Biochemist: The target is a ribosomal protein eL8/eL30/eS12/Gadd45 domain-containing protein.

Target sequence: MSDLNKLIKAKVKEGKVIMGYGEVLKLLKTQKLKKVVYANNLPADKIKMIEHNSKISKTDIEEYQGNGMDLGLVCGKPFSVGVIAIKGSEK

Starting nanobody, numbered sequentially along the chain: QVQLQESGGGLVQAGGSLRLSCAASGRTFSITIMGWFRKAPGKEREFVAAINLRDGRTYYADSVKGRFAFSRDNAKNTVYLQMNSLKPEDTAVYYCVAVRKISDDDDDYDIKVYWGQGTQVTVSS

Structure prediction before any mutation:
Amino acid sequence: MSDLNKLIKAKVKEGKVIMGYGEVLKLLKTQKLKKVVYANNLPADKIKMIEHNSKISKTDIEEYQGNGMDLGLVCGKPFSVGVIAIKGSEK
Amino acid sequence: QVQLQESGGGLVQAGGSLRLSCAASGRTFSITIMGWFRKAPGKEREFVAAINLRDGRTYYADSVKGRFAFSRDNAKNTVYLQMNSLKPEDTAVYYCVAVRKISDDDDDYDIKVYWGQGTQVTVSS
Repeated sequence: MSDLNKLIKAKVKEGKVIMGYGEVLKLLKTQKLKKVVYANNLPADKIKMIEHNSKISKTDIEEYQGNGMDLGLVCGKPFSVGVIAIKGSEK
Repeated sequence: QVQLQESGGGLVQAGGSLRLSCAASGRTFSITIMGWFRKAPGKEREFVAAINLRDGRTYYADSVKGRFAFSRDNAKNTVYLQMNSLKPEDTAVYYCVAVRKISDDDDDYDIKVYWGQGTQVTVSS
């Protein structure tokens, strides 16, 4: 199990993961998040939009080494998830 | 609008095999994902296996890879989970799950998730 997978699973259990392109994009426009993770099959225009807003908000961003189904499953969901955000840490 | 009927659970000795079935009825033409989750006493529901019906790609939890195998009968809207080399740790209620896309437009958030009632699998040591 990768370190990213361990982080995502832990944060899902803590209730600190936001799922969905639109919801993540909305949050990025108003705040800094701990990390944004996107599936490797996310359309390029959506990747560019998430990257742009992550740079503005100074949020870490990472491509998931898996498609939307893989990302959804690590989040415990039976459906595809293109983008997730991990909310800020206790710090 | 989608009904799921599981069958094939039961009691089996460790090392044995079972085959679970899940038949979907209703508005099945828009089902895009089918799969299995399981719930053991005192544990959270966990993913077991799934298939993306649009591209045929299958997914397995690490704990079942190489032991469980997914198959489908498109004519009957039925999926199967062949469970081999069963261990006591596989004891759980197994739930079939189906994901239906509500709309054909660009709104990918328009999905509905259906769960079966569950079938008990008990693996004795």

Every structure and outcome here comes from computed predictions, not from measurement.

What do tyrosine in place of Arg57 and isoleucine in place of Tyr59, both in the binder's CDR2, do to the strength of the complex? Arg57 grazes the target's Asn67, while Tyr59 hydrogen-bonds to it and rests against target Met69, Asp70 and Leu73.

Structural biologist: They are predicted to weaken it. The variant has no reliable pose from which to read contacts. Losing the ring and hydroxyl at 59 is a plausible cause, but the two mutations aren't separated.

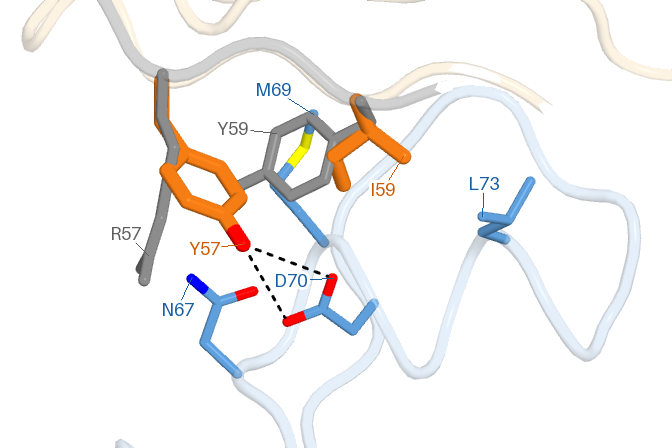
Tyrosine for Arg57 and isoleucine for Tyr59, with old side chains gray, new ones orange, and target Asn67, Met69, Asp70 and Leu73 blue. In every panel, a dashed line is a polar contact in that particular model; the discussion ignores those that don't recur across predictions.

Biochemist: In CDR3, Val99 touches the target's Pro78, and Val113 touches both Pro78 and Phe79. Do tyrosine in place of Val99 and threonine in place of Val113 reduce affinity?

Structural biologist: Yes, predicted affinity decreases, and the binder's placement is uncertain. Tyrosine may crowd that target loop, or threonine's hydroxyl may suit its nonpolar surface poorly.

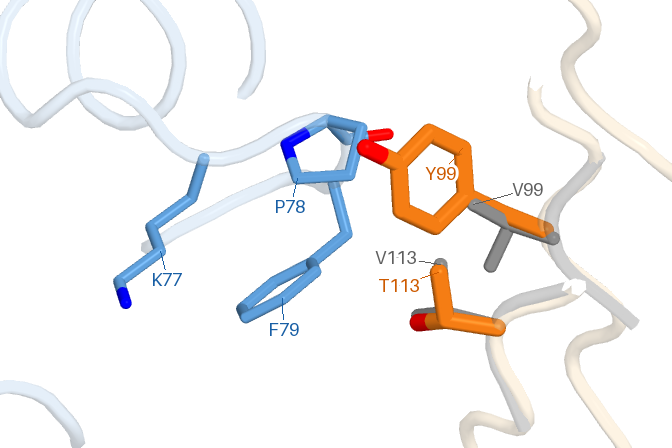
Tyrosine for Val99 and threonine for Val113, overlaid on the earlier pose beside target Lys77, Pro78 and Phe79.

Biochemist: Ile33 in CDR1 lies against the target's Met69. Predict how leucine in place of Ile33 affects target engagement.

Structural biologist: Probably weaker engagement, with no dependable pose. Leucine is the same size but branches farther from the backbone, so shape seems to matter here beyond hydrophobicity.

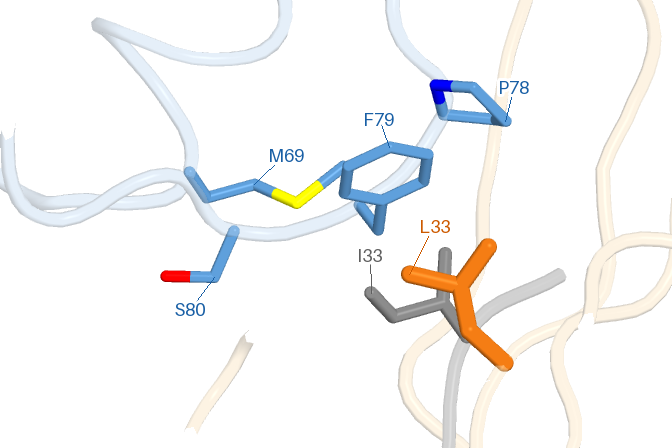
Leucine for Ile33, with target Met69, Pro78, Phe79 and Ser80.

Biochemist: Good or bad for binding: tryptophan in place of Ile33 with lysine in place of Val97? Ile33 meets target Met69, and Val97 in CDR3 meets target Pro78.

Structural biologist: Bad, by prediction, and the new contacts are unresolved. A bulky indole might not fit at 33, and lysine would bring charge to a nonpolar contact. Either could be responsible.

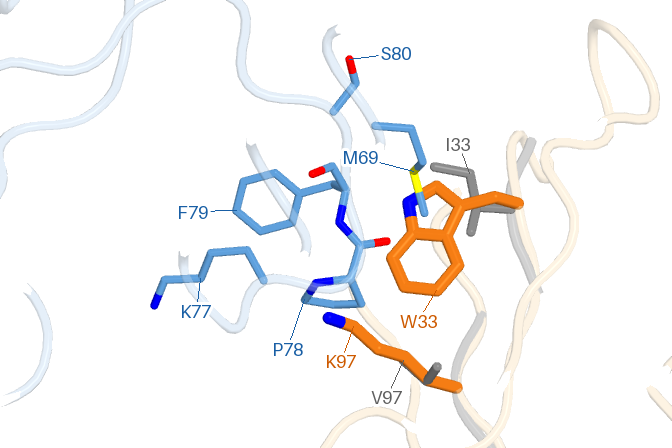
Tryptophan for Ile33 and lysine for Val97, overlaid on the earlier pose near target Met69, Lys77, Pro78, Phe79 and Ser80.

Biochemist: Tyr109 in CDR3 only brushes the target's Gly20. Is isoleucine in place of Tyr109 favourable or unfavourable?

Structural biologist: Favourable in the model, and this variant becomes the current lead. Ile109 makes no consistent contact with the target, so contacts don't explain the gain. Perhaps a smaller side chain lets the loop settle more easily.

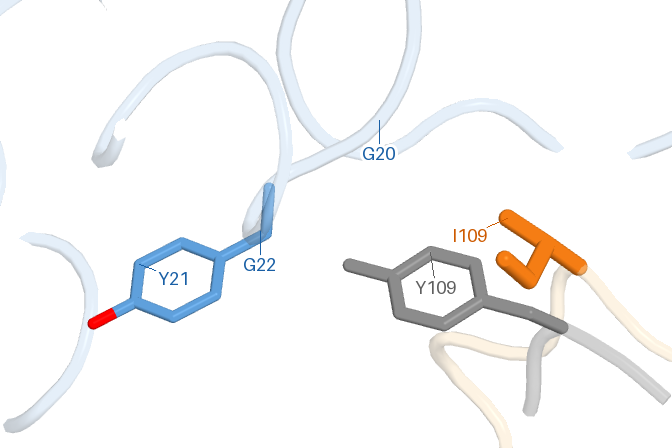
Isoleucine for Tyr109, with target Gly20, Tyr21 and Gly22.

Biochemist: In that lead, Tyr59 hydrogen-bonds to target Asn67 and touches Met69 and Leu73, while Val113 meets target Pro78 and Phe79. What do tryptophan in place of Tyr59 and phenylalanine in place of Val113 do to the complex?

Structural biologist: They are predicted to weaken it greatly, leaving no trustworthy pose. Both add bulk at existing contacts, and tryptophan cannot reproduce tyrosine's hydrogen-bond geometry, so either may spoil the fit.

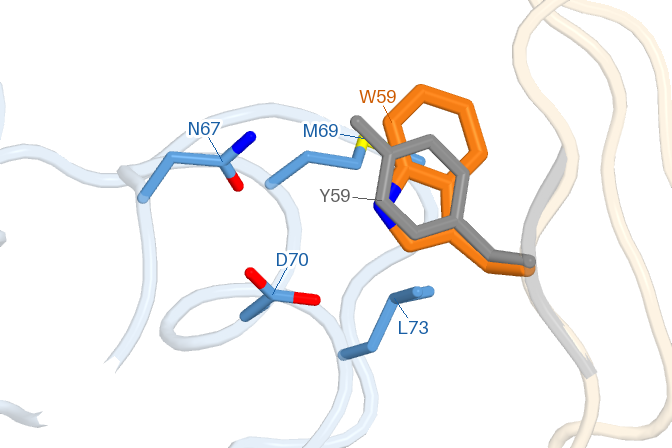
Tryptophan for Tyr59, superimposed on the earlier pose with target Asn67, Met69, Asp70 and Leu73.

Biochemist: Do tyrosine in place of Arg57 and lysine in place of Val113 reduce affinity? Arg57 skims target Asn67 and Asp70, and Val113 sits against target Pro78 and Phe79.

Structural biologist: Yes, computed affinity falls sharply, and the binder cannot be placed with confidence. A charge beside those two nonpolar rings could be costly, though the mutation at 57 may contribute.

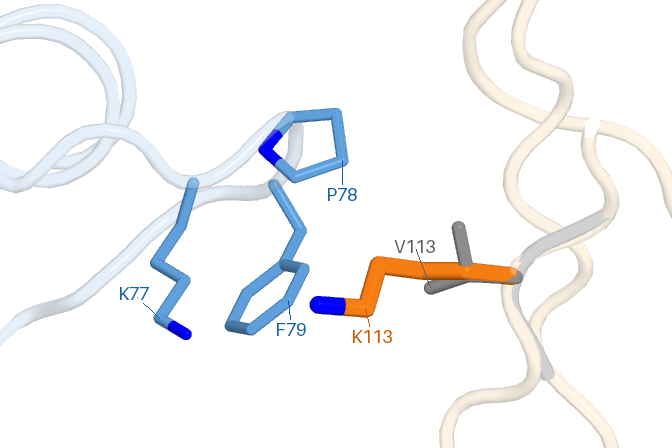
Lysine for Val113, overlaid on the earlier pose beside target Lys77, Pro78 and Phe79.

Biochemist: Predict the consequence of methionine in place of Val99, the CDR3 residue resting on the target's Pro78.

Structural biologist: Probably much weaker engagement. No convincing pose emerges. Methionine is hydrophobic too, so its length or lack of branching is the likely problem. The earlier variant with tyrosine here also fits the idea of limited room.

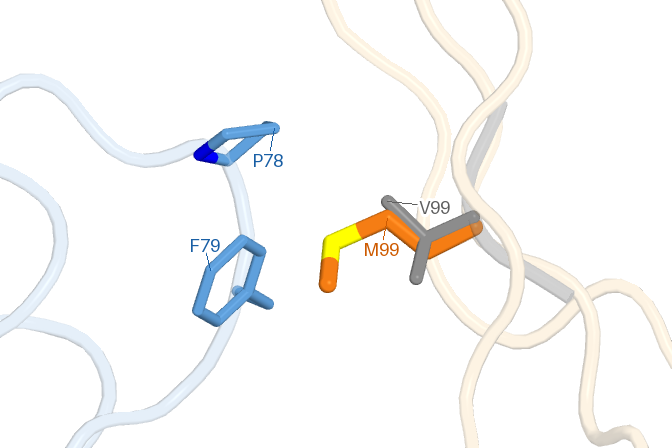
Methionine for Val99, superimposed on the earlier pose with target Pro78 and Phe79.

Biochemist: In CDR3, Asp107 contacts target Tyr21 and forms a salt bridge with target Lys46, while Ile111 touches target Phe79. Good or bad: glutamate in place of Asp107 with phenylalanine in place of Ile111?

Structural biologist: Neither, as modelled, so the current lead stays. Glu107 loses the salt bridge and only grazes target Gly20, Tyr21, Leu42, Pro43 and Lys46. Phe111 keeps the Phe79 contact, and the binder's Ile109 now reaches target Met19. Losses and gains may cancel.

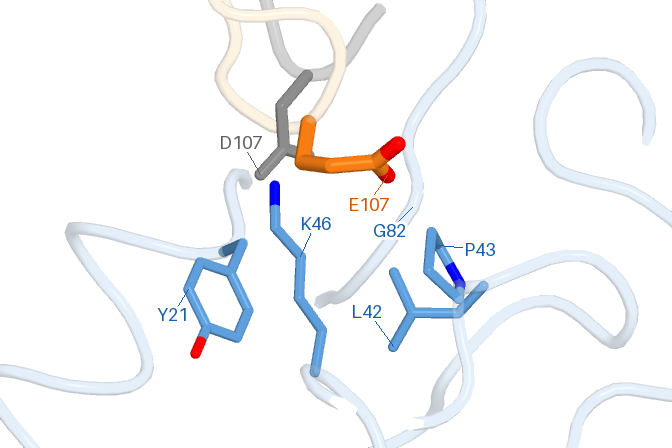
Glutamate for Asp107, with target Tyr21, Leu42, Pro43, Lys46 and Gly82.

Biochemist: Is valine in place of Tyr59 favourable or unfavourable? The tyrosine hydrogen-bonds to target Asn67 and lies against target Met69 and Leu73.

Structural biologist: Strongly unfavourable in the prediction, with the pose in doubt. Valine's side chain cannot hydrogen-bond and is probably too short to cover those helical residues. This single mutation supports what the paired ones suggest about the value of tyrosine here.

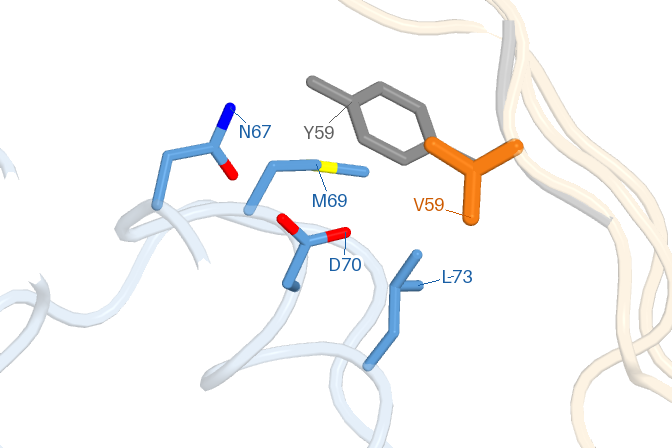
Valine for Tyr59, overlaid on the earlier pose near target Asn67, Met69, Asp70 and Leu73.

Biochemist: What do valine in place of Ile33 and valine in place of Ile111 do to the complex? Both isoleucines touch the target's Phe79 in the current lead, and Ile33 also meets its Met69.

Structural biologist: They are predicted to strengthen it greatly, and both carry forward. Val33 keeps Met69 but leaves Phe79, Val111 stays on Phe79, and the binder's Ile109 gains contact with that ring. Trimming a carbon from each may let Phe79 sit better against CDR3, though neither mutation can take the credit alone.

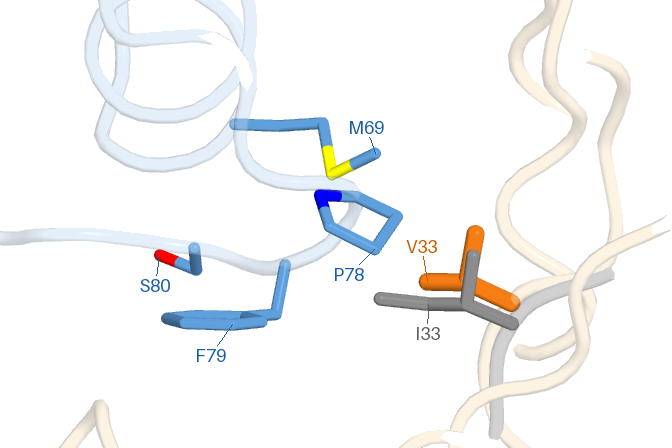
Valine for Ile33, with target Met69, Pro78, Phe79 and Ser80.

Biochemist: Val33 now rests on target Met69, and Asp108 in CDR3 brushes target Tyr21. Do isoleucine in place of Val33 and glutamate in place of Asp108 reduce affinity?

Structural biologist: Yes, expected affinity decreases. Yet Ile33 regains target Phe79 alongside Met69, and Glu108 touches and hydrogen-bonds to target Ser80. Added contacts don't explain a loss; renewed crowding around Phe79 is one possibility.

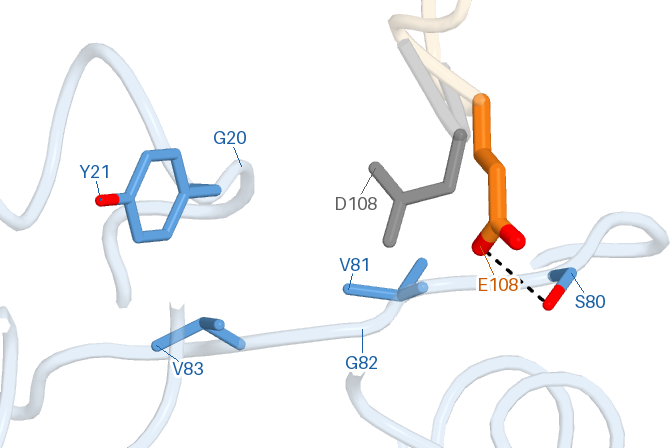
Glutamate for Asp108, with target Gly20, Tyr21, Ser80, Val81, Gly82 and Val83.

Biochemist: Predict the consequence of lysine in place of Val97 on its own. That valine contacts the target's Pro78.

Structural biologist: Probably far weaker engagement, and there is no credible pose. Lysine is enough to do harm without tryptophan at 33, presumably because a long, charged side chain is hard to bury against proline.

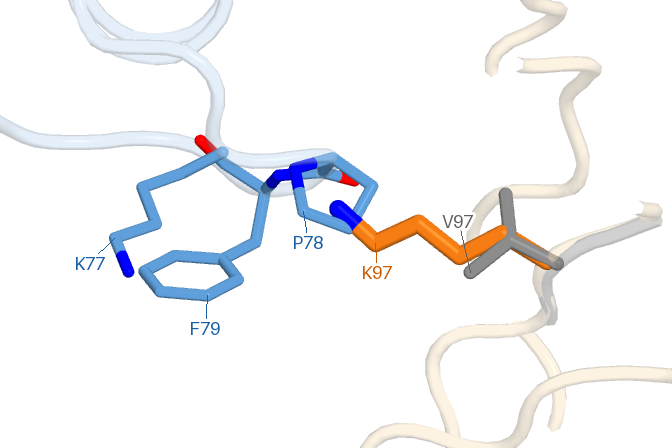
Lysine for Val97, superimposed on the earlier pose with target Lys77, Pro78 and Phe79.

Biochemist: Good or bad for binding: proline in place of Asp104, a CDR3 residue with no lasting target contact?

Structural biologist: Neither, according to the model, and it isn't kept. Pro104 also makes no stable contact, which may be why losing a charge and restricting the backbone matter little.

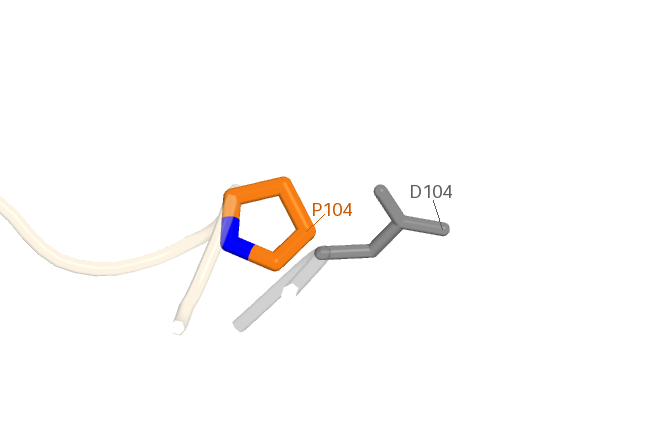
Proline for Asp104, with no target residue close enough to draw.

Biochemist: Neither Thr58 in CDR2 nor Lys112 in CDR3 consistently touches the target. Is isoleucine in place of Thr58 with glutamate in place of Lys112 favourable or unfavourable?

Structural biologist: Favourable, as computed, so both join the current lead. Neither new residue holds a target contact, leaving the gain unexplained. Effects on loop shape or overall charge are possible, but speculative.

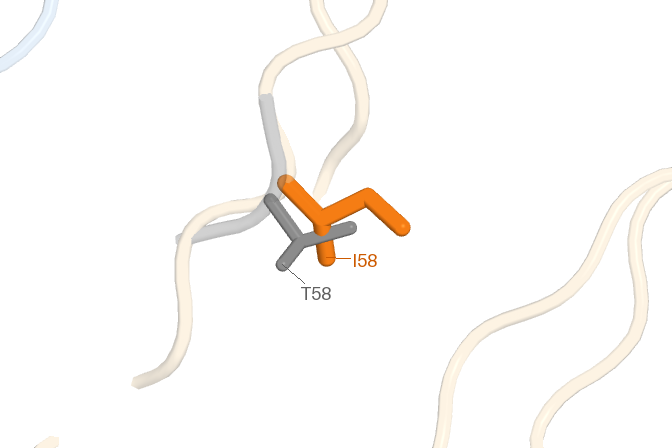
Isoleucine for Thr58, with no target residue near enough to show.

Biochemist: On this updated lead, what does proline in place of Asp104 do to the complex? The aspartate still lacks a regular partner on the target.

Structural biologist: Nothing notable is predicted, and Asp104 stays. Proline again finds no partner, suggesting the position tolerates it in both backgrounds.

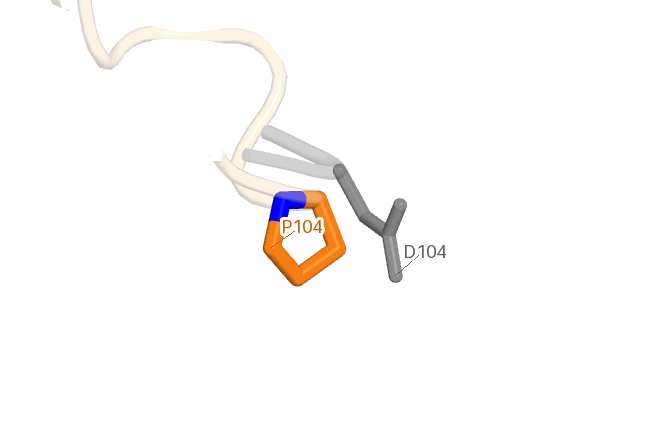
Proline for Asp104, without any target residue in drawing range.

Biochemist: Do glycine in place of Arg57 and isoleucine in place of Val111 reduce affinity? Arg57 lightly touches target Asn67, and Val111 lies against target Phe79.

Structural biologist: Yes, predicted affinity drops steeply. Gly57 has no persistent contact. Ile111 still meets Phe79, but the binder's Ile109 loses both target Met19 and Phe79. The extra carbon at 111 may displace Ile109, or glycine may loosen CDR2. Size alone is a doubtful explanation, since the earlier variant with Phe111 is level with its Ile111 parent.

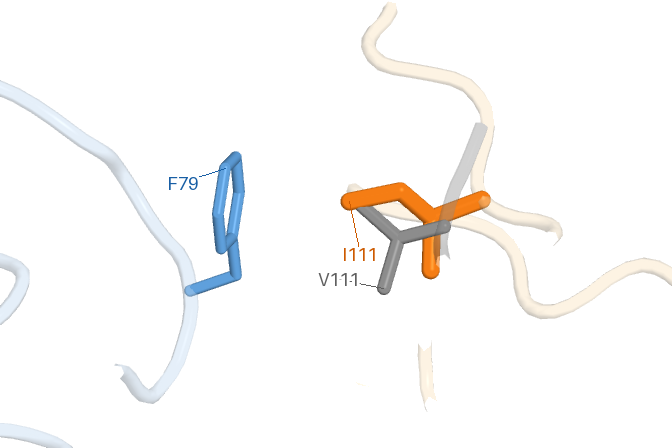
Isoleucine for Val111, with target Phe79.

Biochemist: Predict the consequence of methionine in place of Val113, which sits against the target's Pro78 and Phe79.

Structural biologist: Probably weaker engagement. Met113 touches the same two residues, so its partners don't account for the loss. Compact, nonpolar valine may simply fit better, consistent with the paired variants carrying threonine, phenylalanine or lysine here.

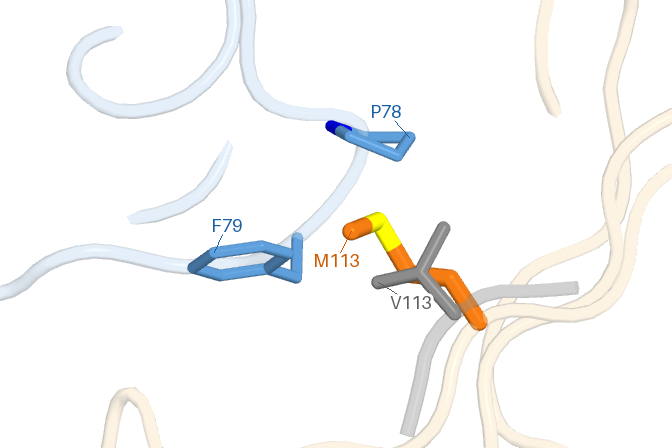
Methionine for Val113, with target Pro78 and Phe79.

Biochemist: Good or bad: glutamine in place of Arg57 with phenylalanine in place of Val97? Arg57 grazes target Asn67, and Val97 meets target Pro78.

Structural biologist: Very bad for predicted binding. Both new residues keep those contacts, but the binder's framework Glu44 loses touch with target Lys13. The larger ring may shift the binder, although a cost from removing arginine can't be excluded.

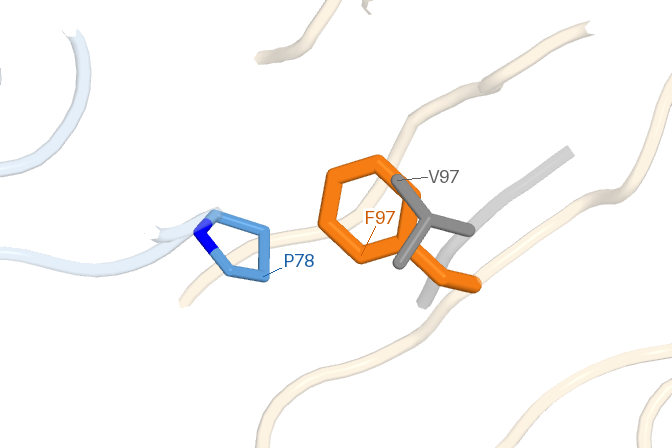
Phenylalanine for Val97, with target Pro78.

Biochemist: Which design comes out best overall?

Structural biologist: The current lead, with valine in place of Ile33, isoleucine in place of Thr58, isoleucine in place of Tyr109, valine in place of Ile111 and glutamate in place of Lys112. Its predicted binding is far better than the starting design's, with moderate confidence in the interface.

Its sequence is: QVQLQESGGGLVQAGGSLRLSCAASGRTFSITVMGWFRKAPGKEREFVAAINLRDGRIYYADSVKGRFAFSRDNAKNTVYLQMNSLKPEDTAVYYCVAVRKISDDDDDIDVEVYWGQGTQVTVSS

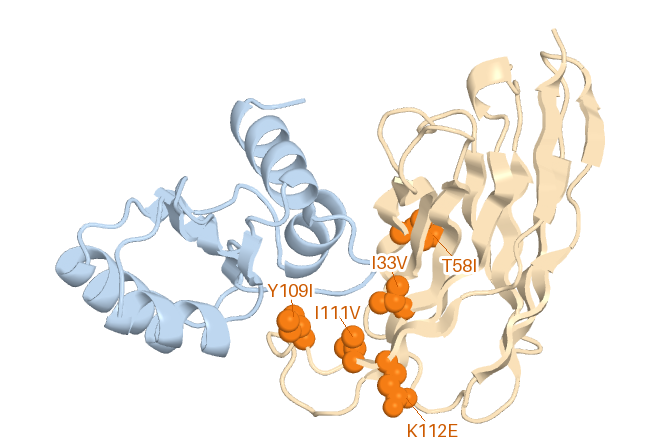
The whole final complex, with the target pale blue, the binder pale orange and side chains that differ from the start as orange spheres.

Biochemist: What does this target want from a binder?

Structural biologist: The predictions favour compact, nonpolar side chains around the target's Pro78 and Phe79. The binder's Val97, Val99, Val111 and Val113 supply them, supported by framework Phe37, while Ile109 spans target Met19, Gly20, Phe79 and Val81.

On the target helix bearing Met69 and Leu73, they favour the binder's Tyr59, whose ring covers both and which also hydrogen-bonds to target Asn67. The binder's Val33 meets Met69 and its Phe47 meets Leu73. Elsewhere, its acidic Asp105 and Asp107 form salt bridges with target Lys46, and its Glu44 touches target Lys13, though no variant isolates their value.

The predictions argue against replacing Tyr59, putting lysine at 97 or leucine at 33, and lengthening the valines at 99 or 113. They prefer valine at 33 and 111 as a pair over isoleucine. Every variant replacing Arg57 also fares worse, but always alongside another mutation. Around the target's proline and phenylalanine, they favour a close fit from short, branched side chains over added bulk or charge.